# Antibody mutations at an interface with a Roadblock/LAMTOR2 domain

The target is a bacterial Roadblock/LAMTOR2 domain-containing protein.

Target sequence: MAETVGPARAGTEEAMDAAIIEEYAQKLRSAGAGASLVLLTRGGHELPARDVRTARDLVHLTHDGSETVVLQSEIVGIRLQGAGGVASKMGF

Starting antibody Fv, with its heavy (H:) and light (L:) chains each numbered sequentially: VH: EVQLVQSGAEVKKPGESLKISCKGSGYSVTNSLIGWVRQMPGKGLEWMGVIVLQNSIIRYSPSFQGQVTISADKSITTAYLQWSSLKASDTAMYYCARENLSIGYQFHHWGQGTLVTVSS VL: DIVMTQTPLSSPVTLGQPASISCRSSQSVVDYWGDIYLYWLQQRPGQPPRLLIYEGSNRYSGVPDRFSGSGAGTDFTLKISRVEAEDVGVYYCMQNLKAPDTFGGGTKVEIK

In silico complex, binder last:
């Protein structure tokens, strides 16, 4: 996954559009149980999430019982991990 | 049991500073937001802003931005609302309320309120 | 800002009779996933607000089943099937989907 979500998100320092975060949250809900999201912050930290919600310019992340809330403006990248696990769960 | 206990009533003069508190118990800091709500005498409810206890991220209502400061000390699970210079128009009841941003984040717990009276 | 408009302003009711309170929002309070950010609060005389209904229609713990919420999108209703003396107070709708959080103007329920 060298070009996470495509390089268009890596450019300038623009915060990620909430619609894109919501799109990936929906992709996660469609993916298998092994899938998760990873959100990249402006500081370069990666935040794993198995559930993501947005409201009031806040992004609420849940992963393994841990909950994190960040500003939407801090999110500069997002990727889905483990999406191929759906095919693996089906009998491979 | 979730509890929010606010500091006691205040009688102040215009120009004085004030910091009131909202101490919580019975909930996790990691999934809680504390909101502040003003109720002027005989009036409805007005949202002032909210703080995320985990990391101190703050969102203010535009009507209150620059008028008050919201803060927290998560080591004692306490949120604060403060004024640097009170006005008579700040006379009101001030409530804190907890929001849970996990699956059950729509549940709200309210403090008992802090009456602030500002008069000459 | 999402404007929340409640009607009626005052609802005097005979004990045991129903009451119905309407809340209309200027924009949808439902997010992309269909989650509803609409709440009903009760404020009894001299008391802080308390949560009655969350997500438009779900009763909060300890709320009697005579209270029910319904609605979708921008139009929501709180009903009290049989008003009791303890139901006297002011009722507010509120939303927290988009900042700033906003409340309706309140509906005073009284026994006549």

All structures and binding changes here are computed predictions, not laboratory observations.

## CDR-H2 and CDR-L1

Is H:Q54S a good idea or a bad idea for binding? Neither, really: predicted binding holds steady. In CDR-H2, H:Gln54 hydrogen-bonds to the backbone of target strand residues Glu67 and Val69, while the shorter serine makes no lasting contact. Those bonds seem to add little, and the starting design stays.

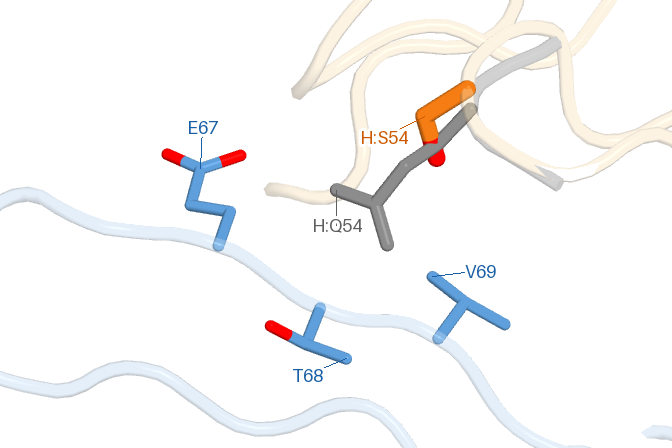
H:Q54S beside target Glu67 and Val69, with the old side chain gray, the new one orange and target residues blue. The close-ups each come from a single predicted structure, whose polar contacts are dashed; the text goes by what most predictions agree on, which may be fewer bonds.

How does binding shift, if at all, with L:W33A? It shifts sharply upward in the prediction. The CDR-L1 tryptophan lies against target Ala25, Arg29 and Arg53, whereas alanine hydrogen-bonds to Arg29 through its backbone. Next door, L:Tyr32 trades target Gln26 for Ala19. Removing the bulky ring may let the loop settle better against the target helix. This mutant becomes the best design so far.

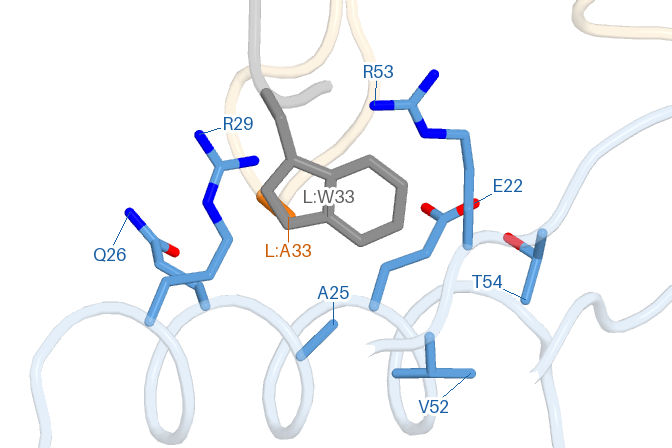
L:W33A with target Ala25, Gln26, Arg29 and Arg53.

Does H:V52I + L:Y37R improve binding, or is it a liability? It is a predicted liability and is set aside. H:Ile52 keeps valine's contact with target Val69 and adds Leu58, but L:Arg37 loses tyrosine's contact with target Ala55. A positive charge near target Arg53 may be unwelcome, though either mutation could be responsible.

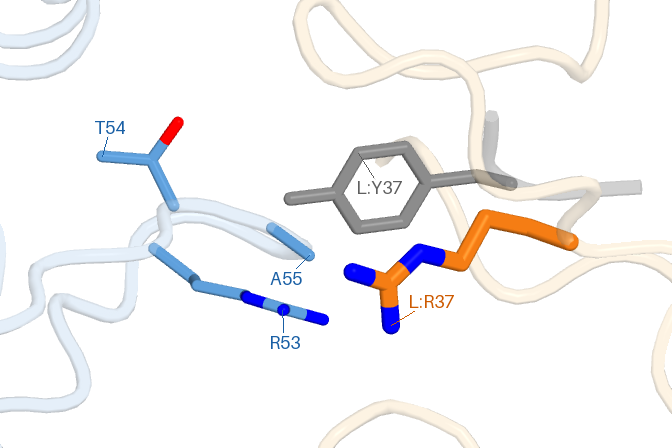
L:Y37R near target Arg53, Thr54 and Ala55.

If the best design so far acquires L:D31I + L:L97Y, which way does binding move? Downward, the model predicts, so neither is kept. L:Ile31 replaces a negative charge near target Glu22 with a nonpolar contact, and L:Tyr97 in CDR-L3 preserves the backbone hydrogen bond to target Arg56. However, L:Tyr32 leaves target Ala19 and Glu22, and L:Asp35 loses its salt bridge to target Arg53. Disturbing CDR-L1 may cost more than relieving the repulsion gains.

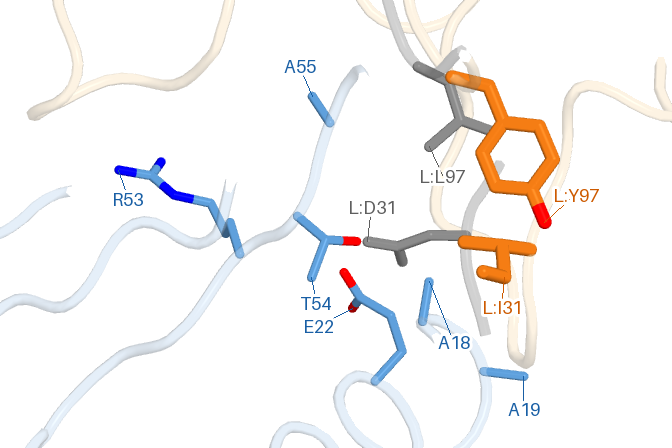
L:D31I + L:L97Y with target Ala19, Glu22, Arg53 and Ala55.

How does L:Y37H look for binding? Promising: predicted binding improves. Histidine touches target Ala55 as tyrosine does. Framework residue H:Trp47 now meets target Arg56 while L:Asn96 stops leaning on it, and L:Ala33 reaches target Glu22. The smaller ring may allow a closer fit, and this mutant becomes the best design so far.

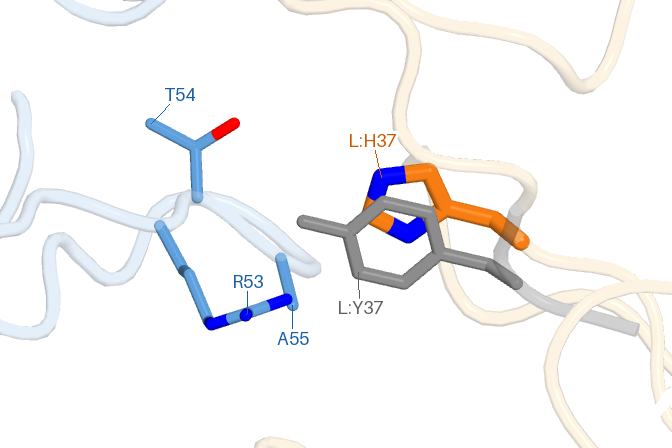
L:Y37H beside target Arg53, Thr54 and Ala55.

And L:H37F, good idea or bad? Bad idea; computed binding drops. Phenylalanine still meets target Ala55, but H:Trp47 loses target Arg56, and target Glu22 loses its packing with L:Asp31 and its hydrogen bond to the L:Tyr32 backbone. Histidine's compactness or polarity apparently suits this spot better than a six-membered ring does, so it stays.

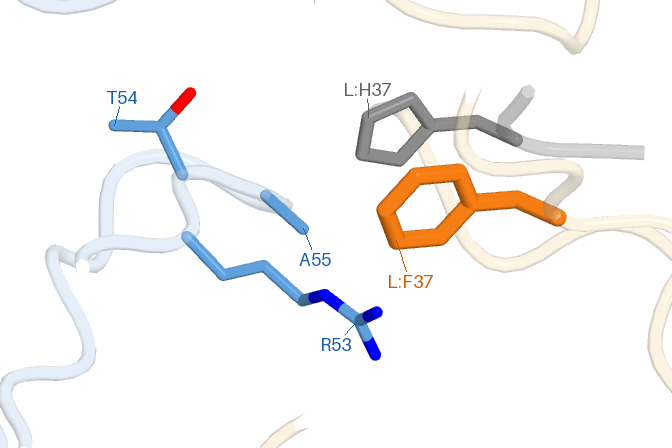
L:H37F beside target Arg53, Thr54 and Ala55.

## Around the target's Arg56 loop

Can you tell how binding shifts, if at all, with H:R59I + L:A99W? It is predicted to fall steeply, and the pair is dropped. Beforehand, H:Arg59 forms a salt bridge with target Asp57 and touches Leu58, while L:Ala99 rests against target Arg56. The mutant cannot be placed reliably on the target, so its contacts are unknown. Losing the charge pair, crowding the loop with tryptophan, or both could explain the fall.

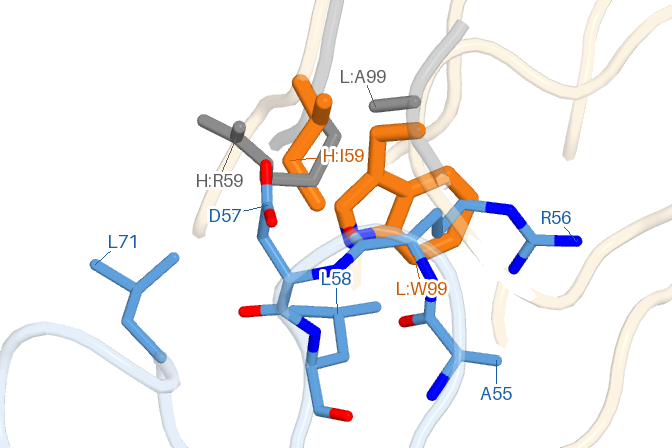
H:R59I + L:A99W overlaid on the earlier design's complex, with target Arg56, Asp57 and Leu58.

Does H:V50I + L:D31E help binding, or is it a liability? It is a liability in the model, and neither is kept. H:Ile50 turns valine's glancing touch on target Arg56 into a fuller contact, while H:Trp47 loses its own. L:Glu31 still holds a negative charge near target Glu22, and L:Ala33 lets go of target Glu22 and Arg29. The longer side chains may displace useful neighbors, but their effects cannot be separated.

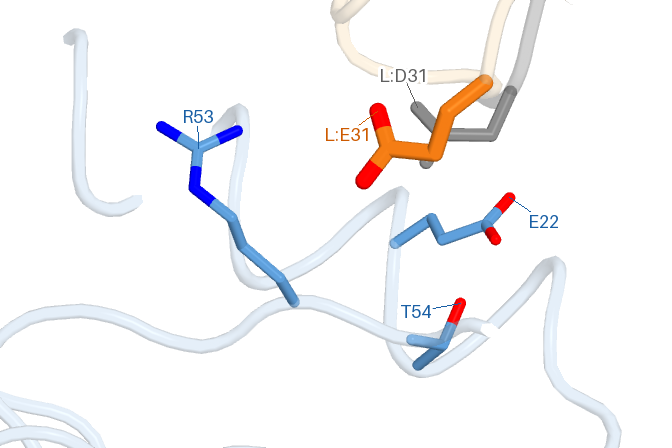
L:D31E with target Glu22, Arg53 and Thr54.

## CDR-H3 and the target strands

Suppose the best design so far takes on H:L101F: where does binding go? Probably nowhere; the prediction stays flat. Leucine and phenylalanine both cover target His60 and Val69, so the ring seems to offer nothing beyond the existing hydrophobic contact. Leucine remains.

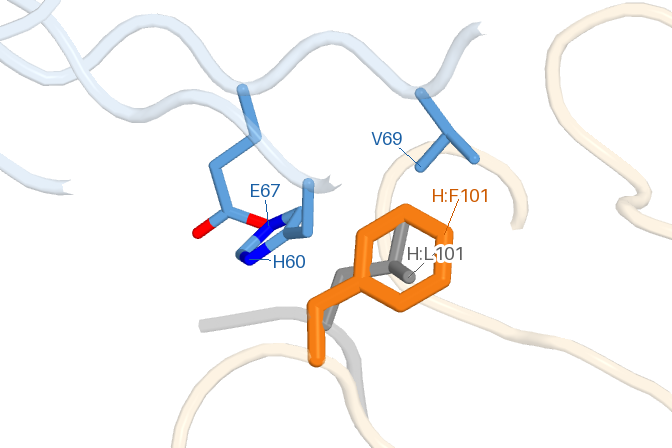
H:L101F with target His60, Glu67 and Val69.

How does H:S102M look? Unremarkable, with modelled binding about the same. Serine's hydrogen bond to target Glu67 gives way to methionine contacts with target Asp51, Arg53, His60 and Thr62, plus a backbone hydrogen bond to Arg53. The wider contact might only repay the lost bond and the cost of ordering a flexible side chain. Serine stays.

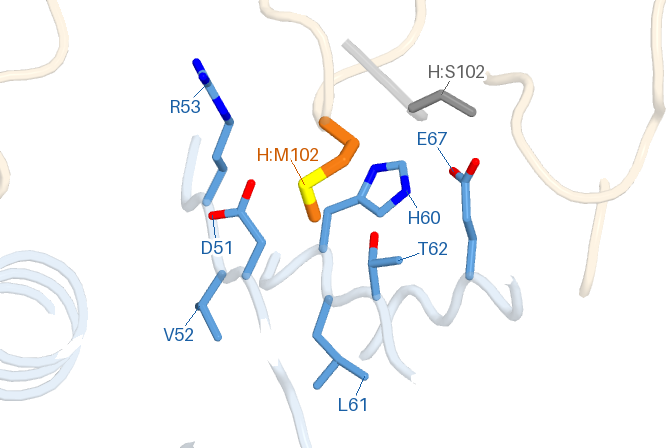
H:S102M with the old binder overlaid on the new complex, near target Asp51, Arg53, His60, Thr62 and Glu67.

## The light-chain loops

Is L:H37T a good idea or a bad one? A very bad one; predicted binding drops a long way. Threonine fails to hold target Ala55, and L:Ala33 loses target Glu22 and Arg29, although H:Ile103 picks up target Arg53. A short, branched side chain probably leaves unfilled the space that a small ring fits well. Histidine is retained.

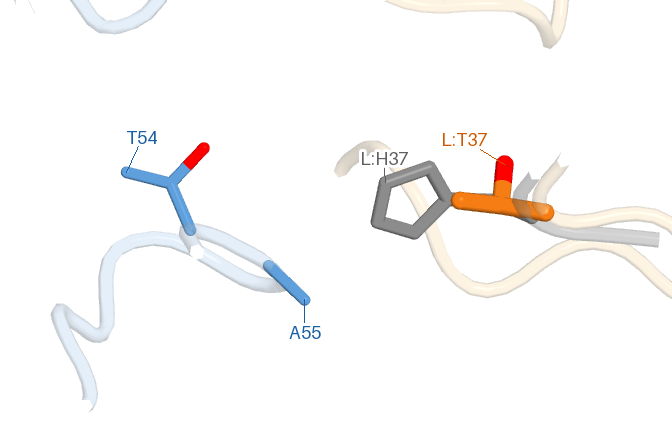
L:H37T beside target Thr54 and Ala55.

What shift in binding, if any, comes with L:L97F? Essentially none is predicted, and leucine stays. Both residues bond to target Arg56 backbone to backbone, an interaction that needs no particular side chain.

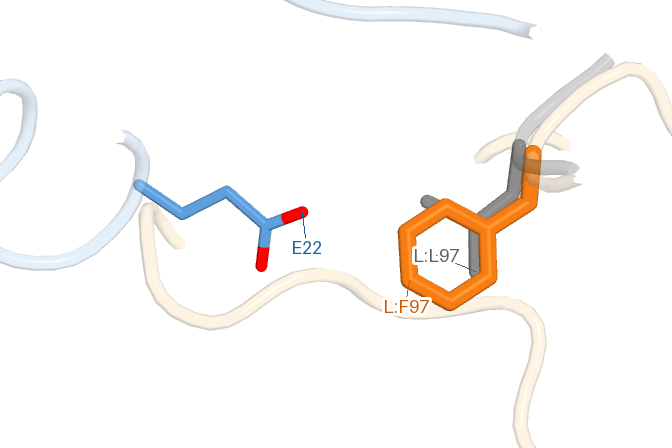
L:L97F with target Glu22.

Is L:D31K an improvement or a liability? The model makes it a liability, so aspartate remains. Lysine turns the like-charge pairing with target Glu22 into a salt bridge and also hydrogen-bonds to target Thr54. Yet L:Tyr32 loses its contact with target Ala19 and its backbone bond to Glu22, and H:Arg59 sits less closely against target Asp57. An attractive local charge pair apparently cannot make up for losses around it.

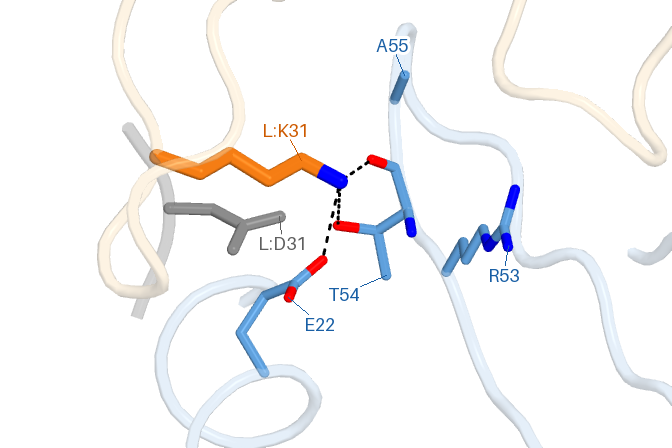
L:D31K with target Glu22, Arg53 and Thr54.

## Along the target strands and their adjoining loop

If the best design so far acquires H:Y105F + L:L97K, which direction does binding take? Upward, the model expects. In CDR-H3, H:Tyr105 has no stable contact, whereas phenylalanine nestles against target Arg53, Thr54, Ala55, Leu58 and His60. L:Lys97 keeps the backbone bond to target Arg56, H:Val52 gains target Leu58, and L:Asp35 loses its bridge to target Arg53. Shedding the hydroxyl plausibly makes the ring easier to bury, but neither mutation is tested alone. Both are carried forward.

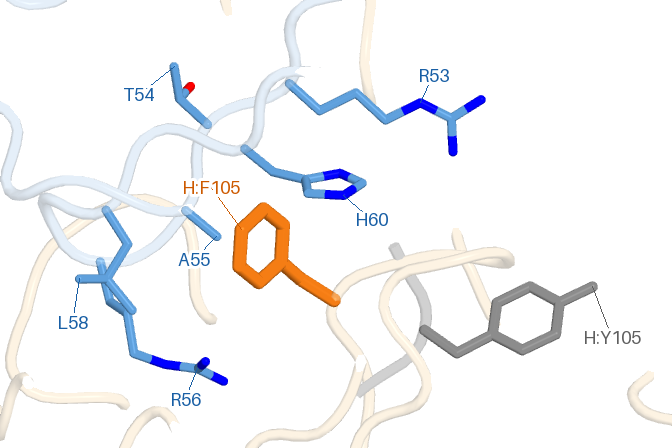
H:Y105F with the old binder overlaid on the new complex, near target Arg53, Ala55, Leu58 and His60.

How does L:D35E + L:N96Y look for binding? Poor; predicted binding deteriorates, and the pair is left behind. L:Asp35 pairs with target Arg29, but glutamate pairs with Arg53 instead. L:Tyr96 keeps the backbone bond to target Arg56 and adds contact with Ala55. Meanwhile, L:Ala33 loses target Glu22 and Arg29, suggesting that one or both mutations loosen CDR-L1 from the helix.

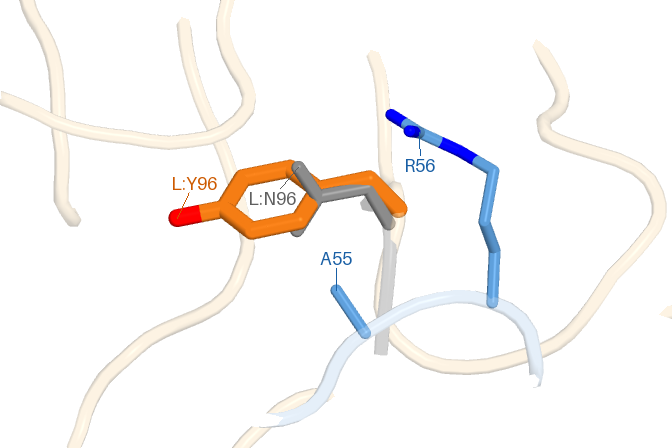
L:N96Y beside target Ala55 and Arg56.

What about H:E99D, good idea or bad? Neither; computed binding barely changes. The shorter acid in CDR-H3 still forms the salt bridge to target Arg56, so charge seems to matter more than length here. Glutamate stays.

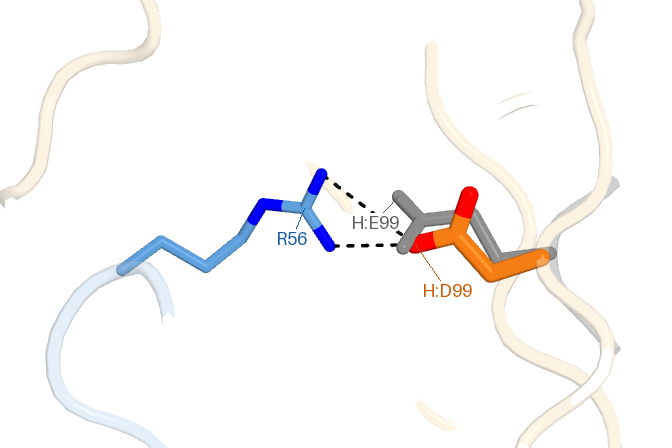
H:E99D beside target Arg56.

How does binding shift, if at all, with H:Q54A? It stays about level in the prediction, and glutamine is kept. Alanine gives up the hydrogen bonds to the backbone of target Glu67 and Val69, and H:Val52 slips off target Leu58. As with serine, the bonds appear dispensable, perhaps because water can replace them.

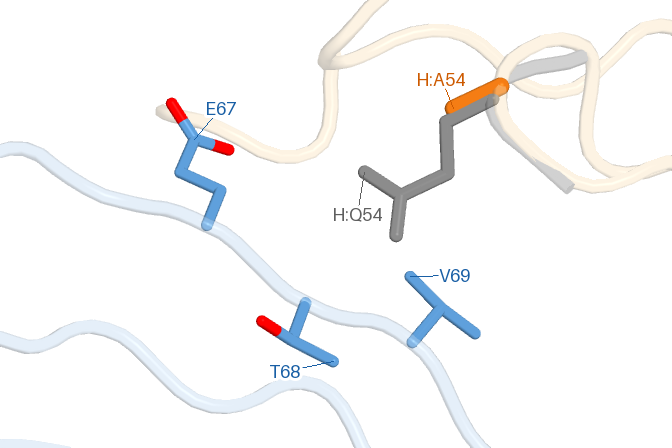
H:Q54A beside target Glu67, Thr68 and Val69.

## The whole interface

The best design overall carries H:Y105F + L:W33A + L:Y37H + L:L97K and is predicted to bind far better than the start.

Its sequence: VH: EVQLVQSGAEVKKPGESLKISCKGSGYSVTNSLIGWVRQMPGKGLEWMGVIVLQNSIIRYSPSFQGQVTISADKSITTAYLQWSSLKASDTAMYYCARENLSIGFQFHHWGQGTLVTVSS VL: DIVMTQTPLSSPVTLGQPASISCRSSQSVVDYAGDIHLYWLQQRPGQPPRLLIYEGSNRYSGVPDRFSGSGAGTDFTLKISRVEAEDVGVYYCMQNKKAPDTFGGGTKVEIK

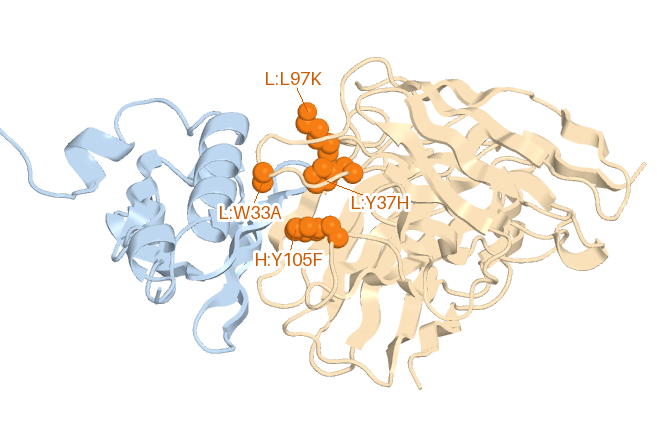
The final complex, with the target pale blue, the binder pale orange and side chains that differ from the start as orange spheres.

The predictions favor a binder that surrounds target Arg56, with the acids H:Glu99 and L:Asp101, packing from H:Trp47 and L:Ala99, and backbone bonds from L:Asn96 and L:Lys97. Aspartate serves equally at H:99, and H:Arg59 pairs with neighboring target Asp57. Along the target strands they favor hydrophobic side chains: H:Val52, H:Ile57, leucine or phenylalanine at H:101, and H:Phe105, whose gain is seen only together with L:Lys97. Positions H:54 and H:102 tolerate the changes tried.

The clearest predicted preferences are in CDR-L1: a small alanine at L:33 against the target helix, a compact histidine ring at L:37 over target Ala55, and aspartate at L:31 despite the nearby target Glu22. The predictions argue against bulk at L:33, larger rings or threonine at L:37, and removing H:Arg59 while enlarging L:Ala99. They also disfavor new contacts that come at the expense of CDR-L1's fit against the helix.